The target is a DUF3127 domain-containing protein from Bacteroidota, possibly one domain of the full protein. Its site consists of strands and adjoining loops that mix aromatic and charged side chains, and the binder is an antibody Fv.

Target sequence: MEISGKIIALLPEQSGQGKNGTWKKQEYILETTGQYPKKVCFSVWGDKIDQFNVKSGDAVEVSFDVESREYNQRWYTELRAWKVAKQGSAGNDGPPNFPPPSDDFMEKADDGDLPF

Starting binder: VH: QVQLQQSGPRLVRPSQTLSLTCAISGDSITSSYVEWSWIRQSPSRGLEWLGRTEYQGRWINDYAVSVKSRITVNPDTSRNQFTLQLNSVTPEDTALYYCARELVPISSDLDLEMYWGQGTLVTVSS VL: QSALTQPASVSGSPGQSITISCTGTSSDARAMDYVSWYQQHPDKAPKVLLYEVSKRPSGVSSRFSGSKSGNTASLTISGLQAEDQADYHCSSAPNPNTIVFGGGTKLTVL

The two are predicted to dock like this:
Amino acid sequence: MEISGKIIALLPEQSGQGKNGTWKKQEYILETTGQYPKKVCFSVWGDKIDQFNVKSGDAVEVSFDVESREYNQRWYTELRAWKVAKQGSAGNDGPPNFPPPSDDFMEKADDGDLPF
Amino acid sequence: QVQLQQSGPRLVRPSQTLSLTCAISGDSITSSYVEWSWIRQSPSRGLEWLGRTEYQGRWINDYAVSVKSRITVNPDTSRNQFTLQLNSVTPEDTALYYCARELVPISSDLDLEMYWGQGTLVTVSS
Amino acid sequence: QSALTQPASVSGSPGQSITISCTGTSSDARAMDYVSWYQQHPDKAPKVLLYEVSKRPSGVSSRFSGSKSGNTASLTISGLQAEDQADYHCSSAPNPNTIVFGGGTKLTVL
Repeated sequence: MEISGKIIALLPEQSGQGKNGTWKKQEYILETTGQYPKKVCFSVWGDKIDQFNVKSGDAVEVSFDVESREYNQRWYTELRAWKVAKQGSAGNDGPPNFPPPSDDFMEKADDGDLPF
Repeated sequence: QVQLQQSGPRLVRPSQTLSLTCAISGDSITSSYVEWSWIRQSPSRGLEWLGRTEYQGRWINDYAVSVKSRITVNPDTSRNQFTLQLNSVTPEDTALYYCARELVPISSDLDLEMYWGQGTLVTVSS
Repeated sequence: QSALTQPASVSGSPGQSITISCTGTSSDARAMDYVSWYQQHPDKAPKVLLYEVSKRPSGVSSRFSGSKSGNTASLTISGLQAEDQADYHCSSAPNPNTIVFGGGTKLTVL
């Protein structure tokens, strides 16, 4: 599932001990575009926090999974990001510049890439 | 290194208001999926859950039915603390009061985490 | 509201296994899916041993195990040790807004 918007807040990073050692998580507030903007909270876990490097003010497209869990007869829903694409481009002409990928992964600045 | 430090009076007169404070270090009171609770313990009734507060973009409170008409749990984000206010106390409110932090285990990667304050023995008597 | 019933006391010898029961009312069947167990030594706050009947947080000894049958949850302590002498409490979640505790069980290690 995907959603796009502007990052308007970063919530405090959390950490603790879990089944697989130390965990960390950060949540972000995204505001959608349009006449009636909506606020969406999504989470990023572990090393992806630094990898995605999301900052306040970033325009992004977030790819996420939705999962709910019941605990003490209450339901909790999490939007867990697995990809964040920043929507900026160099220059002012607006066309995306997609350089060719060198070896199969989309870590490169500014392009997708990919035989598919 | 989450720590909960309690403060407040040890003696309260009947009909007055009991007020206790729980100061938080090593975490934020607005952290997601964290429940901030008050629990008391007495020889005659054992452990009693009194209520909790939780931040979900706004404050959500739940209180035990037995005290619901008299209790308020107030978060204070500027001081990173939360308070218990229990009105119209009687000698039956004499107990050891604890604050607690519970991290809800919302995914399979998490365990329940729970931290308790040091406890405050409050006596209600004339 | 529903109360959780625990025996007032249990005892055992080092190396034995003991079991502590925690019984809700028949209307508490869902509440008993969310039983937690706490160990409390004198003058200390309780410590979580188990949650959701049988889940053991990191750092809790595998000698502590939990089960449920009907509206009765059980804490089992295997290989009993002197430091297991403490009070043991259960709790449940009878509805989304409420937590209740049992009366507590004093374990004596003989």

All structures and binding outcomes here are computational predictions, not measurements. H: and L: mark the binder's heavy and light chains, and unprefixed residues belong to the target. Numbering is sequential along each chain.

## Trial 1: CDR-H2 and CDR-H3

Following H:Glu54Phe + H:Val104Tyr + H:Asp109Gln, predicted affinity decreases relative to the starting design, which remains the running best. H:Phe54 packs against Arg74 but cannot keep the glutamate's salt bridge, and H:Gln109 trades an Arg80 bridge for a backbone hydrogen bond to Lys19. H:Tyr104 retains packing on Tyr71 and Tyr76. Poorer charge pairing may contribute, since Arg74 also loses H:Glu35, although it gains H:Asp62.

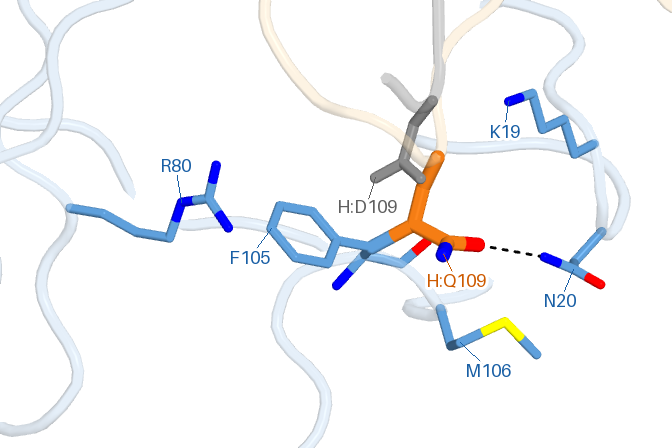
H:Asp109Gln is shown near Lys19, Asn20 and Arg80, with the old side chain gray, the new one orange and target residues blue. The close-ups each come from a single predicted structure, whose polar contacts are dashed; the discussion ignores those that don't recur across predictions.

## Trial 2: Prolines in CDR-H3

The binder carrying H:Val104Pro + H:Leu110Pro roughly matches the running best in predicted binding and is not retained. H:Pro110 still lies against Trp23 and Trp45, while H:Pro104 keeps Tyr71 but loses Tyr76. New contacts from H:Ser107 to Trp45 and Glu78 may offset lost bonds to Arg69 and Arg80.

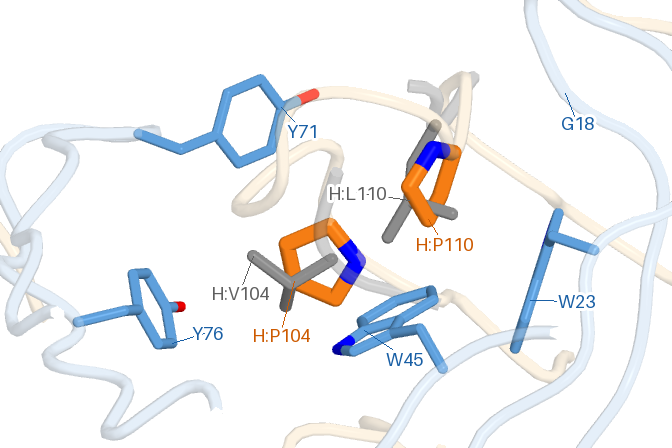
H:Val104Pro + H:Leu110Pro is shown with Trp23, Trp45, Tyr71 and Tyr76.

## Trial 3: A basic residue in CDR-L1

L:Arg30Lys, placed in the running best, leaves modelled binding about where it was and is set aside. Lysine reproduces arginine's salt bridge to Glu70 and packing on Gln73, suggesting that either cation serves.

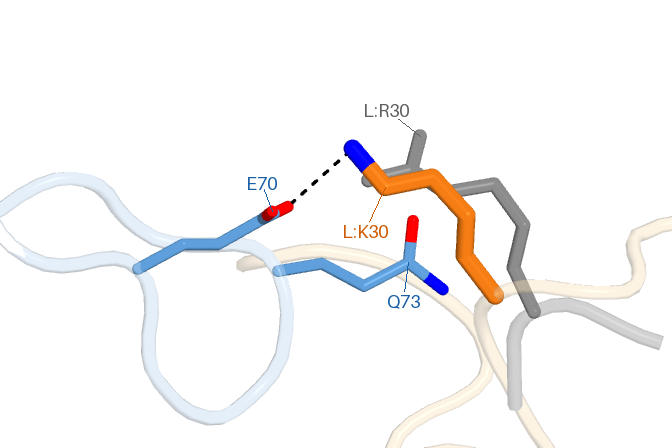
L:Arg30Lys is shown beside Glu70 and Gln73.

## Trial 4: An aromatic ring in CDR-H3

H:Leu103Tyr has little effect on predicted binding and is not kept. Tyrosine preserves the Trp23 contact and adds a hydrogen bond to Lys25. Meanwhile, H:Asp109 exchanges its Arg80 salt bridge for a backbone bond to Lys19, so gains and losses may cancel.

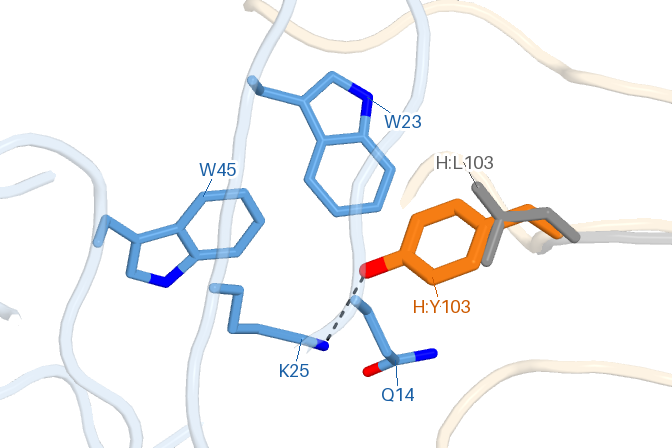
H:Leu103Tyr is shown with Gln14, Trp23, Lys25 and Trp45.

## Trial 5: CDR-H3 and CDR-L1

Relative to the running best, H:Leu103Met + H:Pro105Arg + L:Tyr34Gln is predicted to strongly disfavor complex formation and is discarded. Previously, H:Leu103 met Trp23, H:Pro105 met Arg69 and Tyr71, and L:Tyr34 covered Glu70 through Gln73. The variant cannot be placed reliably on the target, so its contacts offer no explanation.

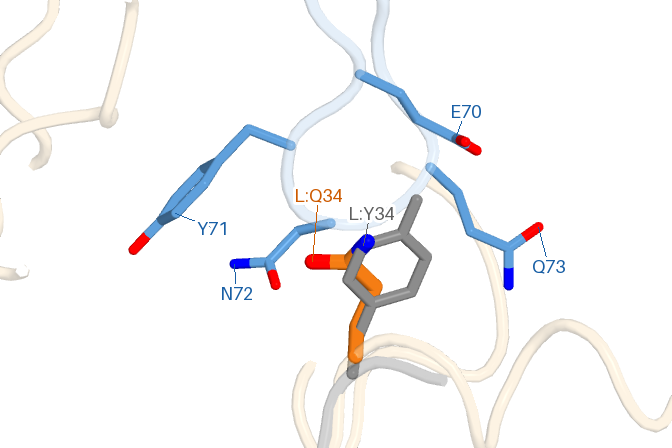
L:Tyr34Gln is shown with Glu70, Tyr71, Asn72 and Gln73.

## Trial 6: Larger side chains in CDR-H3

H:Pro105Tyr + H:Leu110Trp weakens predicted binding and is dropped. H:Trp110 keeps leucine's partners, Trp23 and Trp45. H:Tyr105 hydrogen-bonds to Glu78 but gives up proline's Arg69 backbone bond and Tyr71 packing. The H:Ile106 contact with Tyr76 and the L:Glu52 bridge to Arg69 also disappear, perhaps because the loop adjusts to the added bulk.

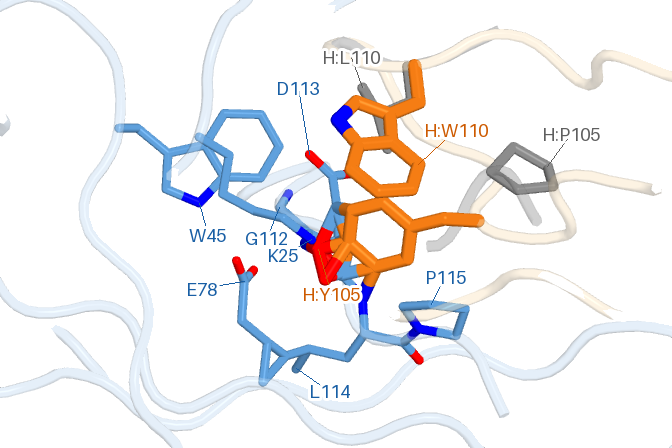
H:Pro105Tyr + H:Leu110Trp is shown with Lys25, Trp45 and Glu78.

## Trial 7: Smaller side chains in CDR-H3

Following H:Val104Pro + H:Ile106Gly + H:Asp109Ser, computed affinity decreases, and the running best stands. H:Pro104 maintains valine's aromatic contacts, but H:Gly106 replaces Tyr76 packing with a backbone bond to Arg69. H:Ser109 loses the Arg80 bridge and only grazes Lys19. Because that bridge appears dispensable in trials 2 and 4, the missing isoleucine is a plausible but unisolated cause.

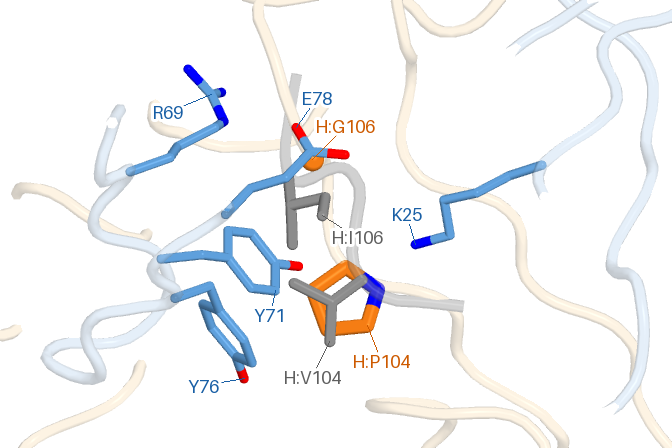
H:Val104Pro + H:Ile106Gly is shown with Arg69, Tyr71, Tyr76 and Glu78.

## Trial 8: A tyrosine in CDR-H2

The binder carrying H:Tyr55Leu is about level with the running best in modelled binding and is not adopted. Neither side chain makes a persistent target contact, which probably explains the tolerance.

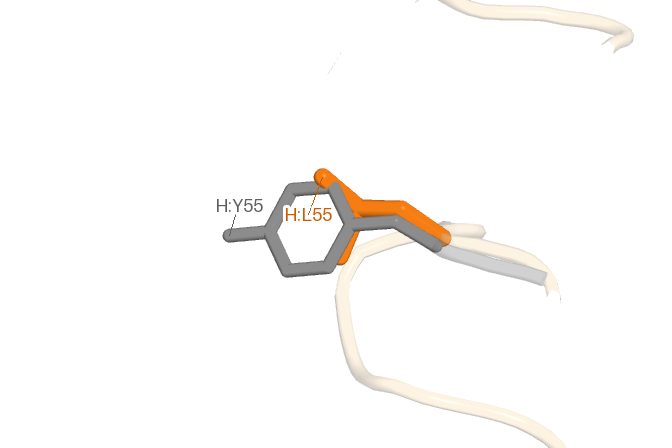
H:Tyr55Leu is shown with no target residue near enough to draw.

## Trial 9: CDR-H1 and CDR-H3

H:Tyr33Asn + H:Leu103Tyr + H:Leu110Ile shifts predicted binding favorably, and this variant becomes the running best. H:Asn33 only brushes Lys25 and Tyr76, whereas tyrosine packed on Tyr76 and bonded to the Thr77 backbone. H:Tyr103 again bonds to Lys25, and H:Ile110 retains both tryptophan contacts. Backbone bonds form from H:Asp109 to Lys19 and from H:Asp111 to Gln17, while the Arg80 bridge is lost. Closer backbone pairing may help. Since H:Leu103Tyr alone is neutral, the gain probably requires at least one of the other substitutions.

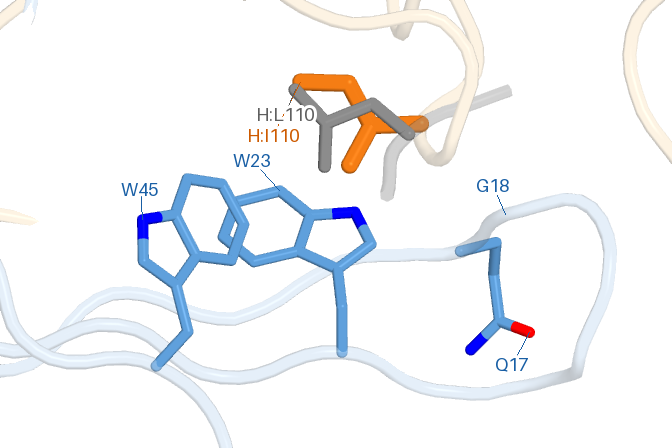
H:Leu110Ile is shown with Gln17, Gly18, Trp23 and Trp45.

## Trial 10: CDR-H1 and CDR-L1

H:Ser31Asn + L:Tyr34Lys weakens computed binding and is not carried forward. H:Asn31 contacts Gln14 as serine does. L:Lys34 converts a hydrogen bond with Glu70 into a salt bridge but loses Tyr71, and H:Glu113 releases Gly16 and Gln17. The added charge pair may be a poor replacement for aromatic packing.

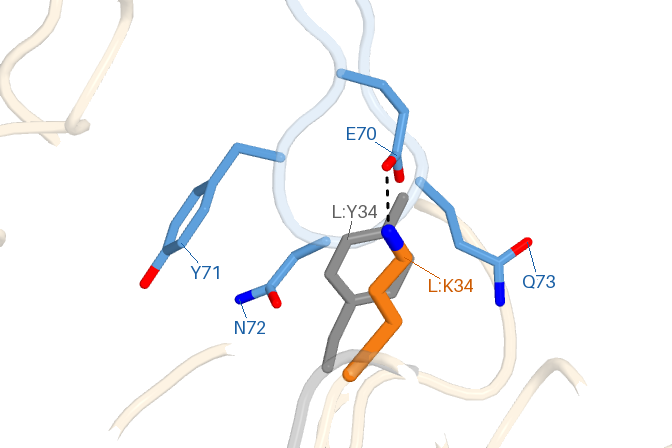
L:Tyr34Lys is shown beside Glu70, Tyr71, Asn72 and Gln73.

## Trial 11: Two heavy-chain glutamates

Following H:Glu35Ile + H:Glu113Gln, predicted affinity increases, and both substitutions enter the running best. H:Ile35 packs against Tyr76 in place of glutamate's hydrogen bond to that residue and salt bridge to Arg74. H:Gln113 bonds to the backbone of Ser15 instead of Gln17, and H:Gly26 and H:Asp27 engage Gln14. Neutral side chains may be easier to bury here, although neither substitution is tested alone.

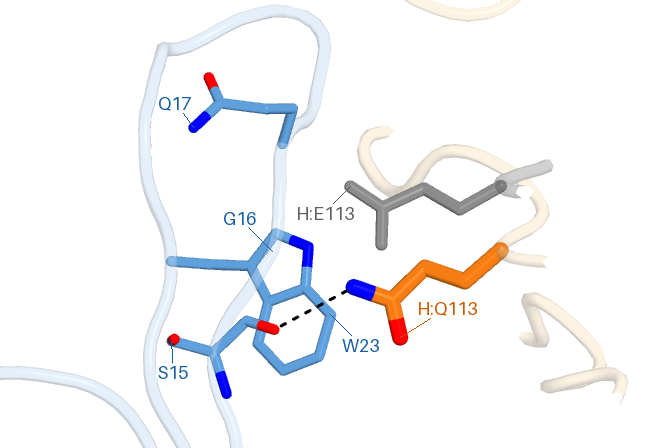
H:Glu113Gln is shown with Ser15, Gly16, Gln17 and Trp23.

## Trial 12: CDR-H1 and the light-chain framework

The binder carrying H:Ser28Glu + L:Tyr51Val is expected to bind about as well as the running best, which stays unchanged. H:Glu28 adds Leu11 to serine's Pro12 contact, while L:Val51, like the tyrosine, scarcely reaches Tyr71. These contacts appear to contribute little.

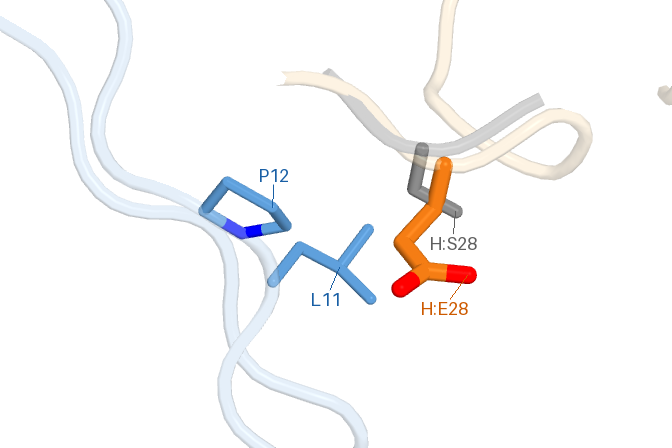
H:Ser28Glu is shown beside Leu11 and Pro12.

## Trial 13: The base of CDR-H3

H:Glu102Ala, placed in the running best, shifts modelled binding favorably and is retained. The glutamate's hydrogen bond and packing with Tyr71 give way to faint alanine contacts with Leu114 and Phe116, and the binder repositions. Those contacts alone do not explain the gain. Removing a partly buried charge may allow a better overall fit.

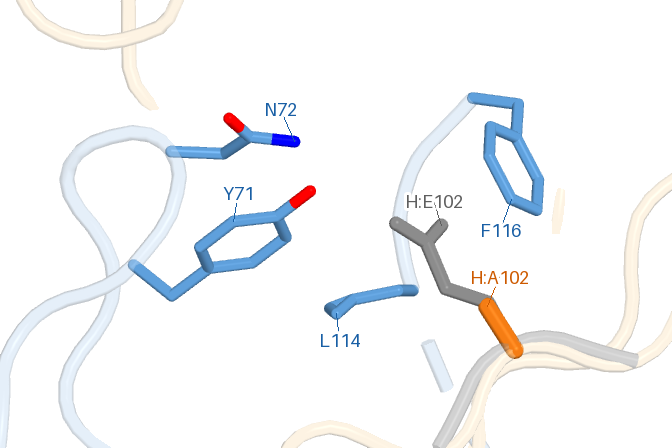
H:Glu102Ala is shown with Tyr71, Asn72, Leu114 and Phe116.

## Trial 14: CDR-H2, CDR-H3 and CDR-L3

H:Arg52Gln + H:Asp109Tyr + L:Asn95Ser greatly weakens predicted binding and is discarded. H:Gln52 removes a like-charge approach to Arg74, but also the packing against it. H:Tyr109 keeps the Lys19 backbone bond and adds packing on Lys19 and Phe116, while L:Ser95 remains marginal to Asn72 and Gln73. The binder moves, and H:Gly26 and H:Asp27 lose Gln14, which may outweigh the added contacts.

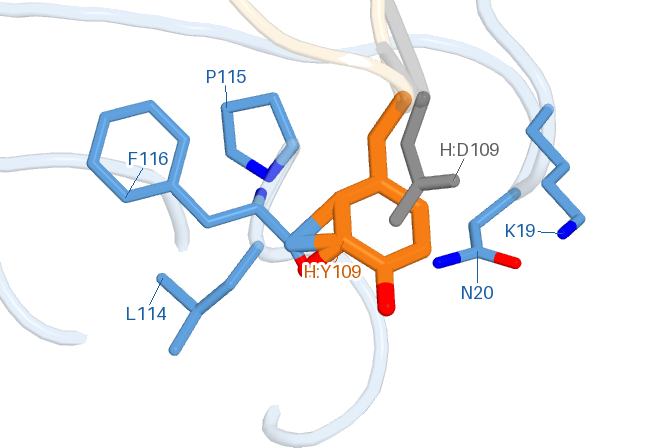
H:Asp109Tyr is shown with Lys19, Asn20 and Phe116.

## Trial 15: CDR-H1, CDR-H3 and CDR-L3

Relative to the running best, H:Thr30Lys + H:Pro105Ser + L:Pro96Ile is predicted to strongly disfavor complex formation and is not kept. Local changes are modest: H:Lys30 still skims Leu11, H:Ser105 keeps the Arg69 backbone bond, and L:Ile96 adds Arg74 to its Gln73 contact. However, the binder shifts, breaking bonds from H:Gly26 to Gln14 and from H:Asn33 to Thr77. Replacing two prolines may loosen the loops that set its orientation.

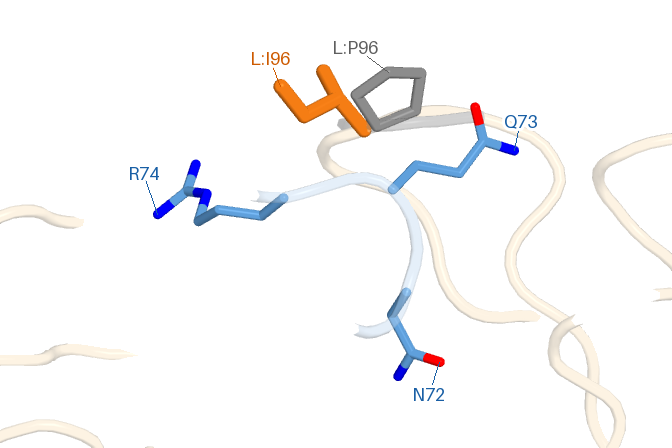
L:Pro96Ile is shown beside Asn72, Gln73 and Arg74.

## The resulting design

The overall best comes from trial 13 and carries H:Tyr33Asn + H:Glu35Ile + H:Glu102Ala + H:Leu103Tyr + H:Leu110Ile + H:Glu113Gln. Its predicted binding is far better than that of the starting design, and its interface is modelled with confidence.

Final binder: VH: QVQLQQSGPRLVRPSQTLSLTCAISGDSITSSNVIWSWIRQSPSRGLEWLGRTEYQGRWINDYAVSVKSRITVNPDTSRNQFTLQLNSVTPEDTALYYCARAYVPISSDIDLQMYWGQGTLVTVSS VL: QSALTQPASVSGSPGQSITISCTGTSSDARAMDYVSWYQQHPDKAPKVLLYEVSKRPSGVSSRFSGSKSGNTASLTISGLQAEDQADYHCSSAPNPNTIVFGGGTKLTVL

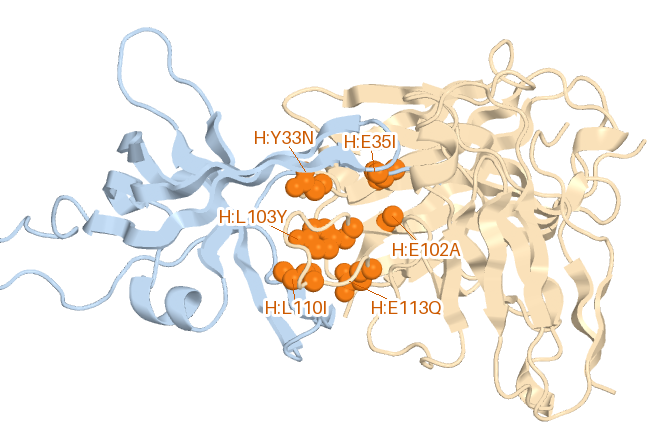
The final complex shows the target in pale blue, the binder in pale orange and side chains differing from the start as orange spheres.

The predictions favor nonpolar or aromatic side chains against two aromatic patches. H:Tyr103 and H:Ile110 cover the patch formed by Trp23 and Trp45, while H:Ile35, H:Val104, H:Ile106, H:Leu112 and L:Tyr34 cover that formed by Tyr71 and Tyr76. Hydrogen bonds, many involving backbone, link CDR-H1 to Gln14 and CDR-H3 to Ser15, Gln17 and Lys19. Charge pairs complete the interface: acidic H:Glu54 and H:Asp62 face Arg74, L:Glu52 faces Arg69, and L:Arg30, for which lysine also serves, faces Glu70.

More charge is not consistently favored, as the best design has neutral H:Ile35, H:Ala102 and H:Gln113 in place of glutamates, with only the alanine's benefit isolated. The predictions argue against replacing H:Pro105, H:Asp109 or L:Tyr34, or stripping the side chain from H:Ile106. Every variant that does so fares worse, although each also carries other substitutions.